# Side-chain swaps in a minibinder against an Alistipes toprim protein

The site on this toprim domain-containing protein from Alistipes posed a mixed chemical problem. Its strands and loops presented aromatic rings to be covered, lysines to be accommodated and backbone groups available for hydrogen bonding, all close together. Every structure and outcome here was computed rather than measured, so experiments might disagree.

Target sequence: MQPLENPALLDYLMERGIGLDTAHVHCSEVHYRVADKFYFAVGFRNDAGGWDLRNRYFKGCTSKAPTTRRGDYPTCLVFEGFMNYLSYLTLKRNPTPPHNIAVLNSVTNLAKVVPFIASHEQVYAYLDNDEAGRKATTELKAACRNLSDQSVHYRPHNDLNDYLRSQRPVKEHRRSHGCKL

Starting 75-residue binder: QEELEEVLEMVDAIFESYDEAKEAGLEAYLIVYPNGSIKMKMYNGDELYFELEFESEEIAREVLERFRRWLRRRR

Modelled complex:
Amino acid sequence: MQPLENPALLDYLMERGIGLDTAHVHCSEVHYRVADKFYFAVGFRNDAGGWDLRNRYFKGCTSKAPTTRRGDYPTCLVFEGFMNYLSYLTLKRNPTPPHNIAVLNSVTNLAKVVPFIASHEQVYAYLDNDEAGRKATTELKAACRNLSDQSVHYRPHNDLNDYLRSQRPVKEHRRSHGCKL
Amino acid sequence: QEELEEVLEMVDAIFESYDEAKEAGLEAYLIVYPNGSIKMKMYNGDELYFELEFESEEIAREVLERFRRWLRRRR
């Protein structure tokens, strides 16, 4: 893996509204081989030491695991996938918020990470507004002392990235500095 | 630049590598979901080697068509 620098991946992230400074902090450029050719994707490290992968055309992984960021905070933020997590960070303009983090990477990983999430005094859930996301939120609500479902704040969008994209930036006539999403 | 052709060439390469993967003891799956999405999985025993998912209906249809073409060539 290497720092994100491939123009196609950077363009993809920008089209999704993700701040590149945020992406550089949390993601890598992953190169992988199929037969004798190399391919690339945005990579997000997971707790199994593998990668969750994304580019314009597919999402994937090399292992099934959540991603956690375990500090000494009484709060935990929960996201369905890493694009949702990056969207949150972009909207907050803070790549290192003062919260513990759980990114499911797939709702099928929920059971693996519930003990960690439920150990917190306060949980904020940023899951999708679809059947799987609502079910996962319901399961978390049953397991947690205090859960605040944040999905109401980005309705009618299905997920936080769709919401971020709806906040289109001002036209790009500005000089090469500052990105306003 | 974000070339659909490269992704589809990758998909073809995965299909063309099936016999070598099988000889190496890997198990491969292609799953077509009711919503039109396609997932490809490869296992080494009980351990996931990789998983790819194509959620776009356009891309999923193209992946499926390449799978069918690959199947026809094997006969």

The binder initially laid its first helix across target Y32, V34, Y39, Y57 and F58, while its third strand paired with the backbone of target K59 and C61. Each variant was made from, and compared with, the best design so far, called the incumbent.

## 1. E6→V + L52→D

The E6→V + L52→D variant looked like a far worse binder than the starting design in the prediction. Binder L52, on the third strand, had rested against target F58, while E6 on the first helix only grazed target Y39. The variant could not be placed reliably. A carboxylate facing the phenyl ring was a plausible cause, though neither swap was isolated.

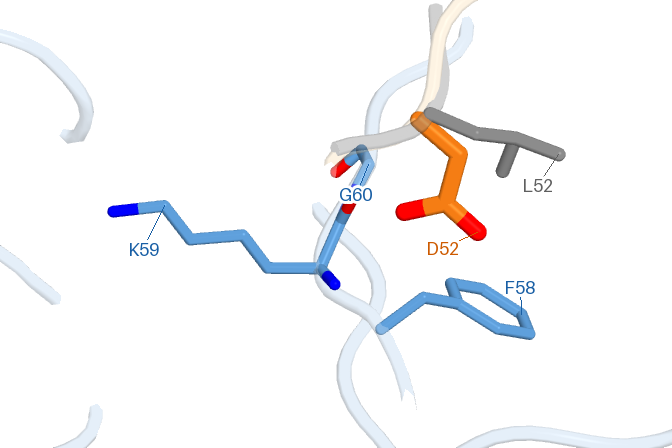
L52→D near target F58, K59 and G60, overlaid on the earlier pose, with the old side chain gray, the new one orange and target residues blue. Dashes in these pictures mark polar contacts in a single prediction; the text goes by what most predictions agree on, which may be fewer bonds.

## 2. L4→E + I14→V

Given L4→E + I14→V, the variant was expected to fall far short of the incumbent in binding. In the binder's first helix, L4 had leaned on target Y57 and made a backbone hydrogen bond to it, while I14 skimmed target V34. No dependable pose emerged. Putting charge against the tyrosine ring may have hurt, but so may shortening the isoleucine.

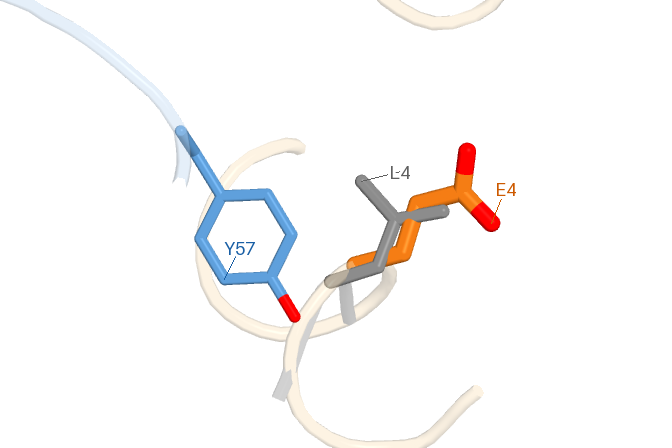
L4→E beside target Y57.

## 3. E6→L

E6→L was predicted to be a wash. The leucine reached target F40, where the glutamate had only brushed target Y39. Binder V7 gained contact with target F58, and binder E55 met target Y57 through packing and a backbone hydrogen bond. However, E55 lost its salt bridge to target K59, and binder L4 lost its hydrogen bond. Gains and losses perhaps cancelled, and the swap was not kept.

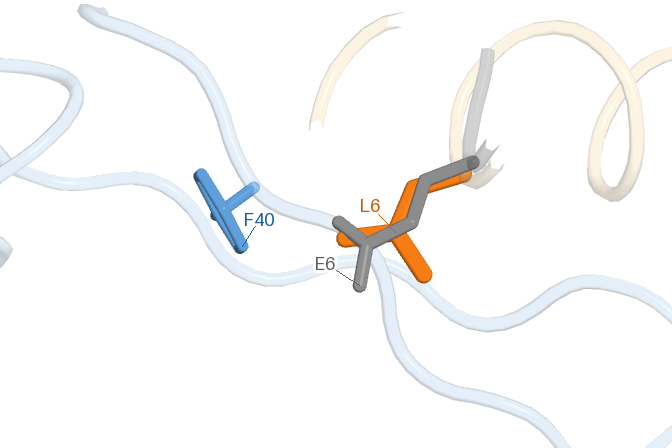
E6→L beside target F40.

## 4. E9→I + L52→D

The E9→I + L52→D variant was computed to bind much less strongly than the incumbent. It removed the first-helix carboxylate that had paired with target K37 and again replaced the leucine covering target F58. Its placement was uncertain. Sharing L52→D with variant 1 cast suspicion on the aspartate without clearing E9→I.

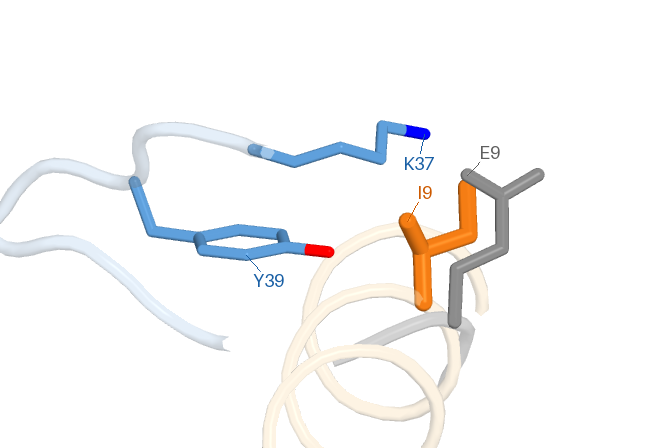
E9→I near target K37 and Y39, overlaid on the earlier pose.

## 5. E51→I

As modelled, the E51→I mutant looked like a large step backward. Binder E51 had joined the third strand to target C61 through a backbone hydrogen bond while forming a salt bridge with target K64. With isoleucine, no convincing complex was found. Isoleucine generally suits strands, so the missing charge seemed a likelier explanation than backbone preference.

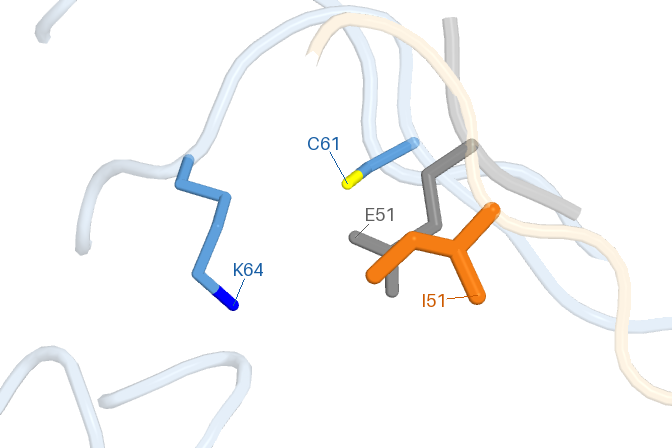
E51→I beside target C61 and K64.

## 6. L4→M + E51→D

With L4→M + E51→D, the binder was predicted to hold the target less tightly, leaving the starting design as incumbent. Binder M4 preserved the leucine's interactions with target Y57. Binder D51 kept the bond to target C61 and the salt bridge to target K64, and also pressed against that lysine. These contacts did not explain the decline.

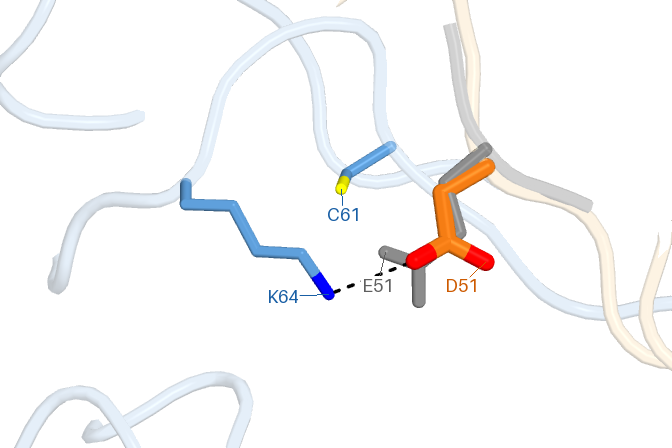
E51→D beside target C61 and K64.

## 7. Q1→D + E9→D

The Q1→D + E9→D variant looked like a better binder in the model and became the incumbent. At the binder's N-terminus, Q1 had lacked a steady partner, whereas D1 hydrogen-bonded to target Y57. Binder D9 retained the salt bridge to target K37 and added a hydrogen bond to target Y39. Elsewhere, binder V7 reached target F58, and binder L4 gave up its backbone bond to target Y57. Short carboxylates may have been well placed to accept hydrogen bonds from the tyrosines, but the credit belonged to the pair.

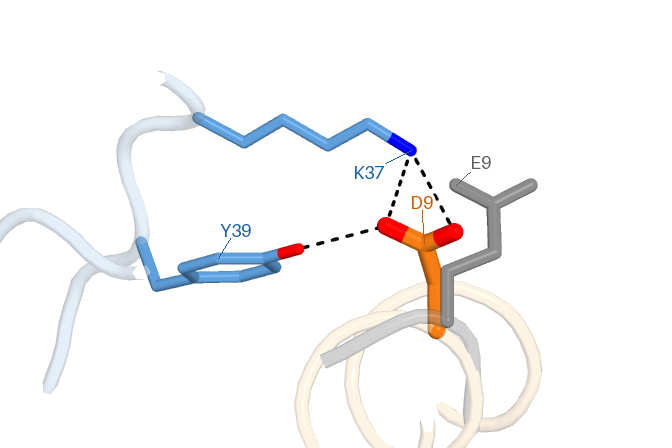
E9→D beside target K37 and Y39.

## 8. L52→Q + I59→V

Given L52→Q + I59→V, binding was expected to drop far below the new incumbent's. Binder L52 had covered target F58, and I59 in the binder's second helix had touched target Y57. The variant had no trustworthy pose. Glutamine is neutral, so lost hydrophobic contact at position 52 could explain this result and both L52→D results, although each involved a second swap.

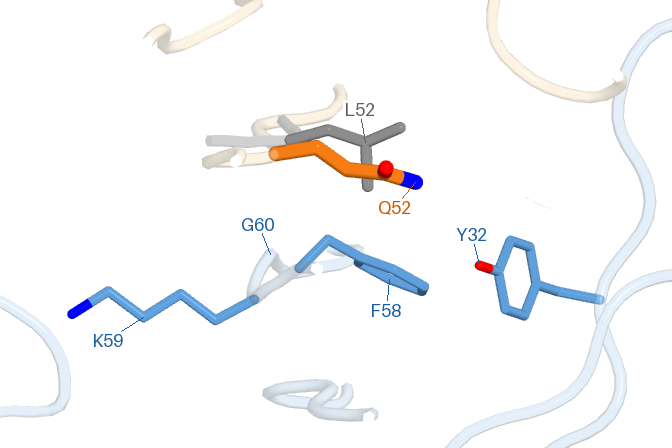
L52→Q near target Y32, F58, K59 and G60.

## 9. M10→E

M10→E was predicted to be a major setback. From the first helix, binder M10 had nestled among target Y32, Y39 and F58, and without it the binding arrangement was unresolved. Flexible, nonpolar methionine suits such an aromatic cluster. Glutamate would probably have had to shed water there without a compensating positive charge.

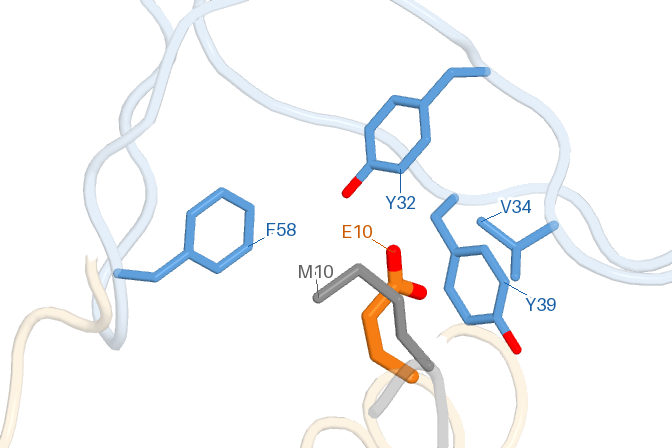
M10→E among target Y32, V34, Y39 and F58, overlaid on the earlier pose.

## 10. V7→A + E55→N

The V7→A + E55→N variant bound far less strongly than the incumbent in the computation. In the first helix, binder A7 still met target Y57 but no longer reached target F58. In the loop after the third strand, binder N55 scarcely met target K59, with which E55 had packed and formed a salt bridge. Either loss, or both, could have mattered.

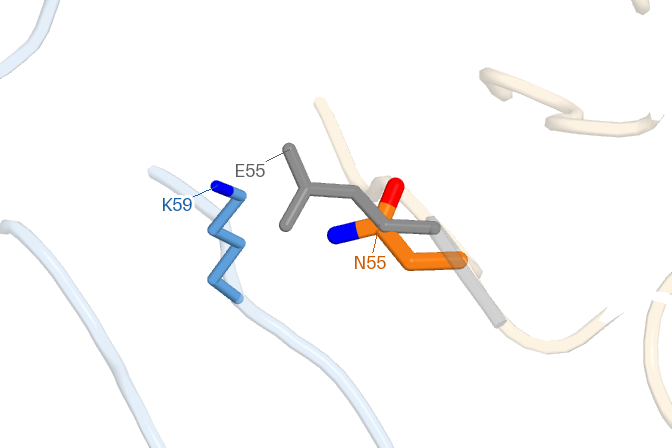
E55→N beside target K59.

## 11. L4→K + A13→G

Frankly, the L4→K + A13→G mutant looked like a big step backward in predicted binding. Binder K4 still lay against target Y57, but G13 lost the alanine's contact with target V34 and only grazed target A35. Binder E55 also lost its salt bridge. New contacts from binder M10 to target V34, and from binder F50 to target Y32 and L53, did not compensate. Glycine may have loosened the first helix, and another lysine may have suited this basic site poorly.

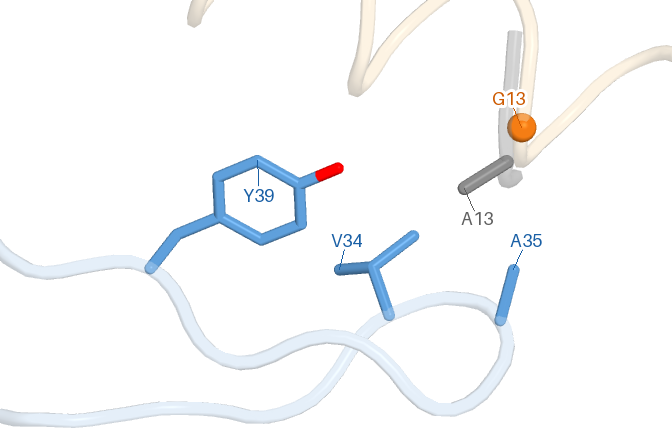
A13→G near target V34, A35 and Y39.

## 12. A13→L + I14→Y

With A13→L + I14→Y, the modelled binder appeared to bind much less tightly. Both first-helix positions had sat against target V34 in the incumbent, and the variant could not be positioned with confidence. The larger side chains may have crowded a snug junction.

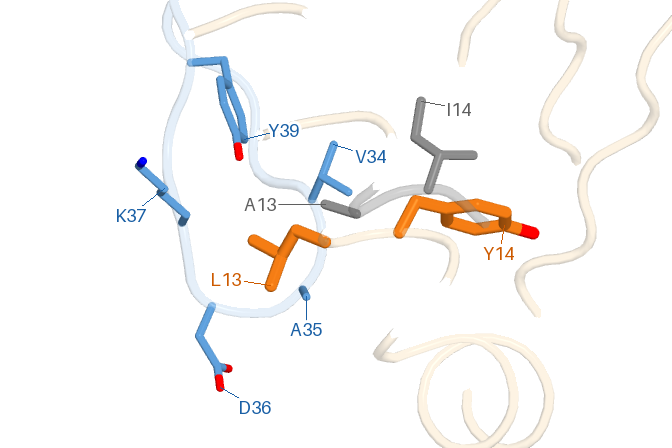
A13→L + I14→Y near target V34, A35, D36, K37 and Y39.

## 13. F50→L

The F50→L variant looked like a far better binder in the prediction and became the incumbent. On the third strand, binder F50 had only skirted target C61 and T62, whereas L50 settled against target Y32. Binder Y49 gained a hydrogen bond to the backbone of target R33, binder E51 drew against target C61, and binder M10 reached target V34, which binder A13 released. This lone swap earned the credit, perhaps because the smaller hydrophobic side chain let the strand seat more closely.

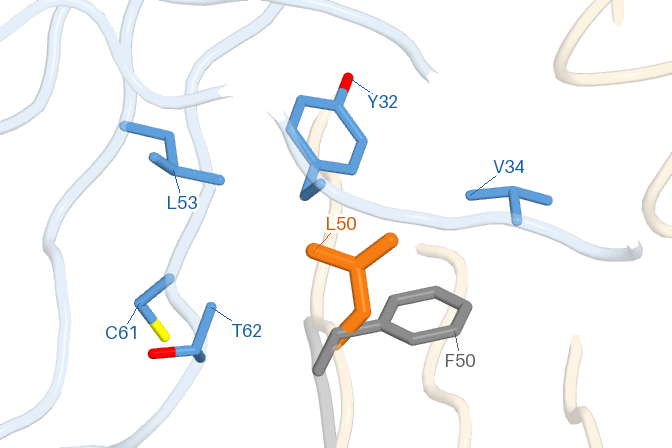
F50→L among target Y32, V34, L53, C61 and T62.

## 14. M10→E + Y49→L

Given M10→E + Y49→L, the variant was expected to fall short of the new incumbent. Binder E10 stayed against target Y32 and Y39 and hydrogen-bonded to the former, but lost target V34 and F58. On the third strand, binder L49 lost the bond to target R33. Binder D9 and A13 gained contacts with target Y39, and A13 replaced binder I14 against target V34. These adjustments may have softened the cost of the glutamate.

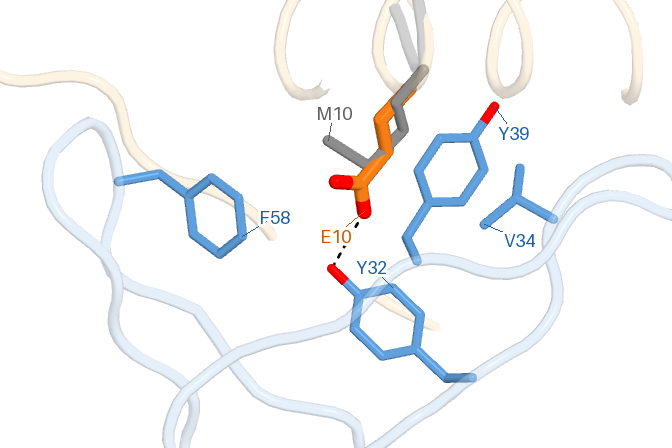
M10→E among target Y32, V34, Y39 and F58.

## 15. M10→E + I38→V

M10→E + I38→V was likely a severe setback, by the prediction. Binder E10 again hydrogen-bonded to target Y32 while losing target V34 and F58. Position 38, on the binder's second strand, had no lasting target contact before or after. The new hydrogen bond seemed a poor exchange for methionine's packing, though an effect of V38 on the binder's fold remained possible.

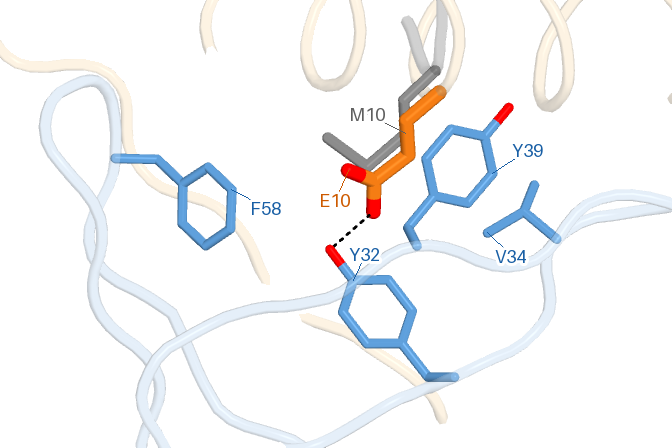
M10→E with target Y32, V34, Y39 and F58.

## 16. M10→E + M42→L

With M10→E + M42→L, the binder was predicted to bind far less tightly, and the incumbent stayed. The pose moved: binder E10 left the aromatic cluster for target Y57, and second-strand position 42, previously without a steady partner, met target V34. Binder E16 paired with target K37 and binder E20 touched target A35, while binder D1, E3 and L4 all lost target Y57. The new contacts probably reflected displacement from a better fit.

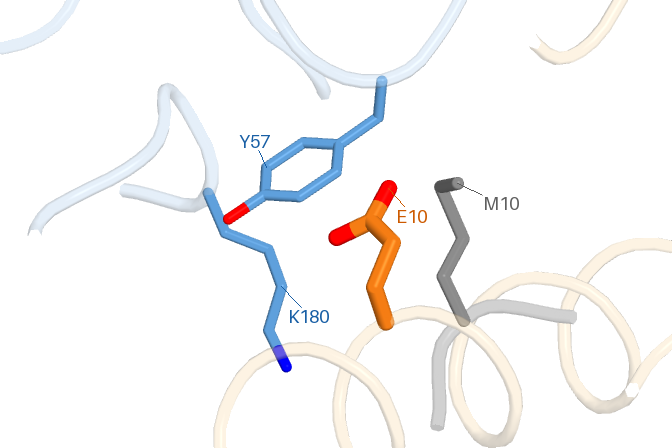
M10→E with target Y57 and K180, the old binder overlaid on the new pose.

## The best design and what the target favored

The best design carried Q1→D + E9→D + F50→L. It was predicted to bind far better than the start, with a confidently modelled interface.

Final sequence: DEELEEVLDMVDAIFESYDEAKEAGLEAYLIVYPNGSIKMKMYNGDELYLELEFESEEIAREVLERFRRWLRRRR

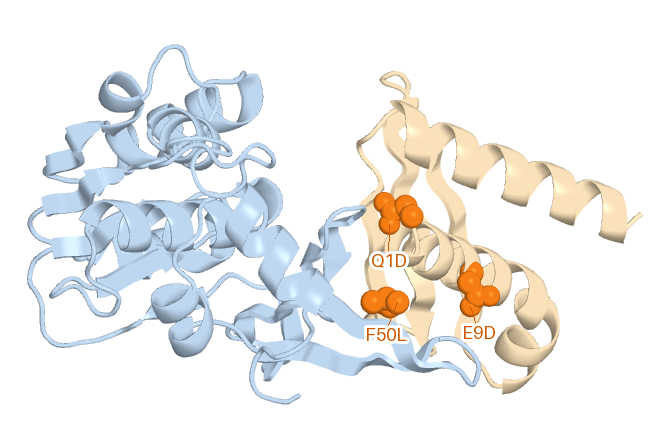
The final complex, with the target pale blue, the binder pale orange and side chains that differ from the start as orange spheres.

The predictions favored a nonpolar center on the binder: methionine at 10 among target Y32, V34, Y39 and F58, and leucine rather than phenylalanine at 50, against target Y32. Paired swaps less directly supported keeping binder L52 on target F58, binder L4, V7 and I59 around target Y57, and binder A13 and I14 near target V34.

Around that center, they favored strand pairing with target K59 and C61, and acidic side chains facing lysines. The clearest case was binder E51 with target K64, with weaker evidence for binder D9 and E55 with target K37 and K59, respectively. Hydrogen bonds from binder D1, D9 and Y49 to target Y57, Y39 and R33 accompanied the gains.

The predictions disfavored glutamate at binder position 10 and isoleucine at 51. More tentatively, they argued against polar residues at 52, charge at 4, glycine at 13 and added bulk at 13 and 14 together.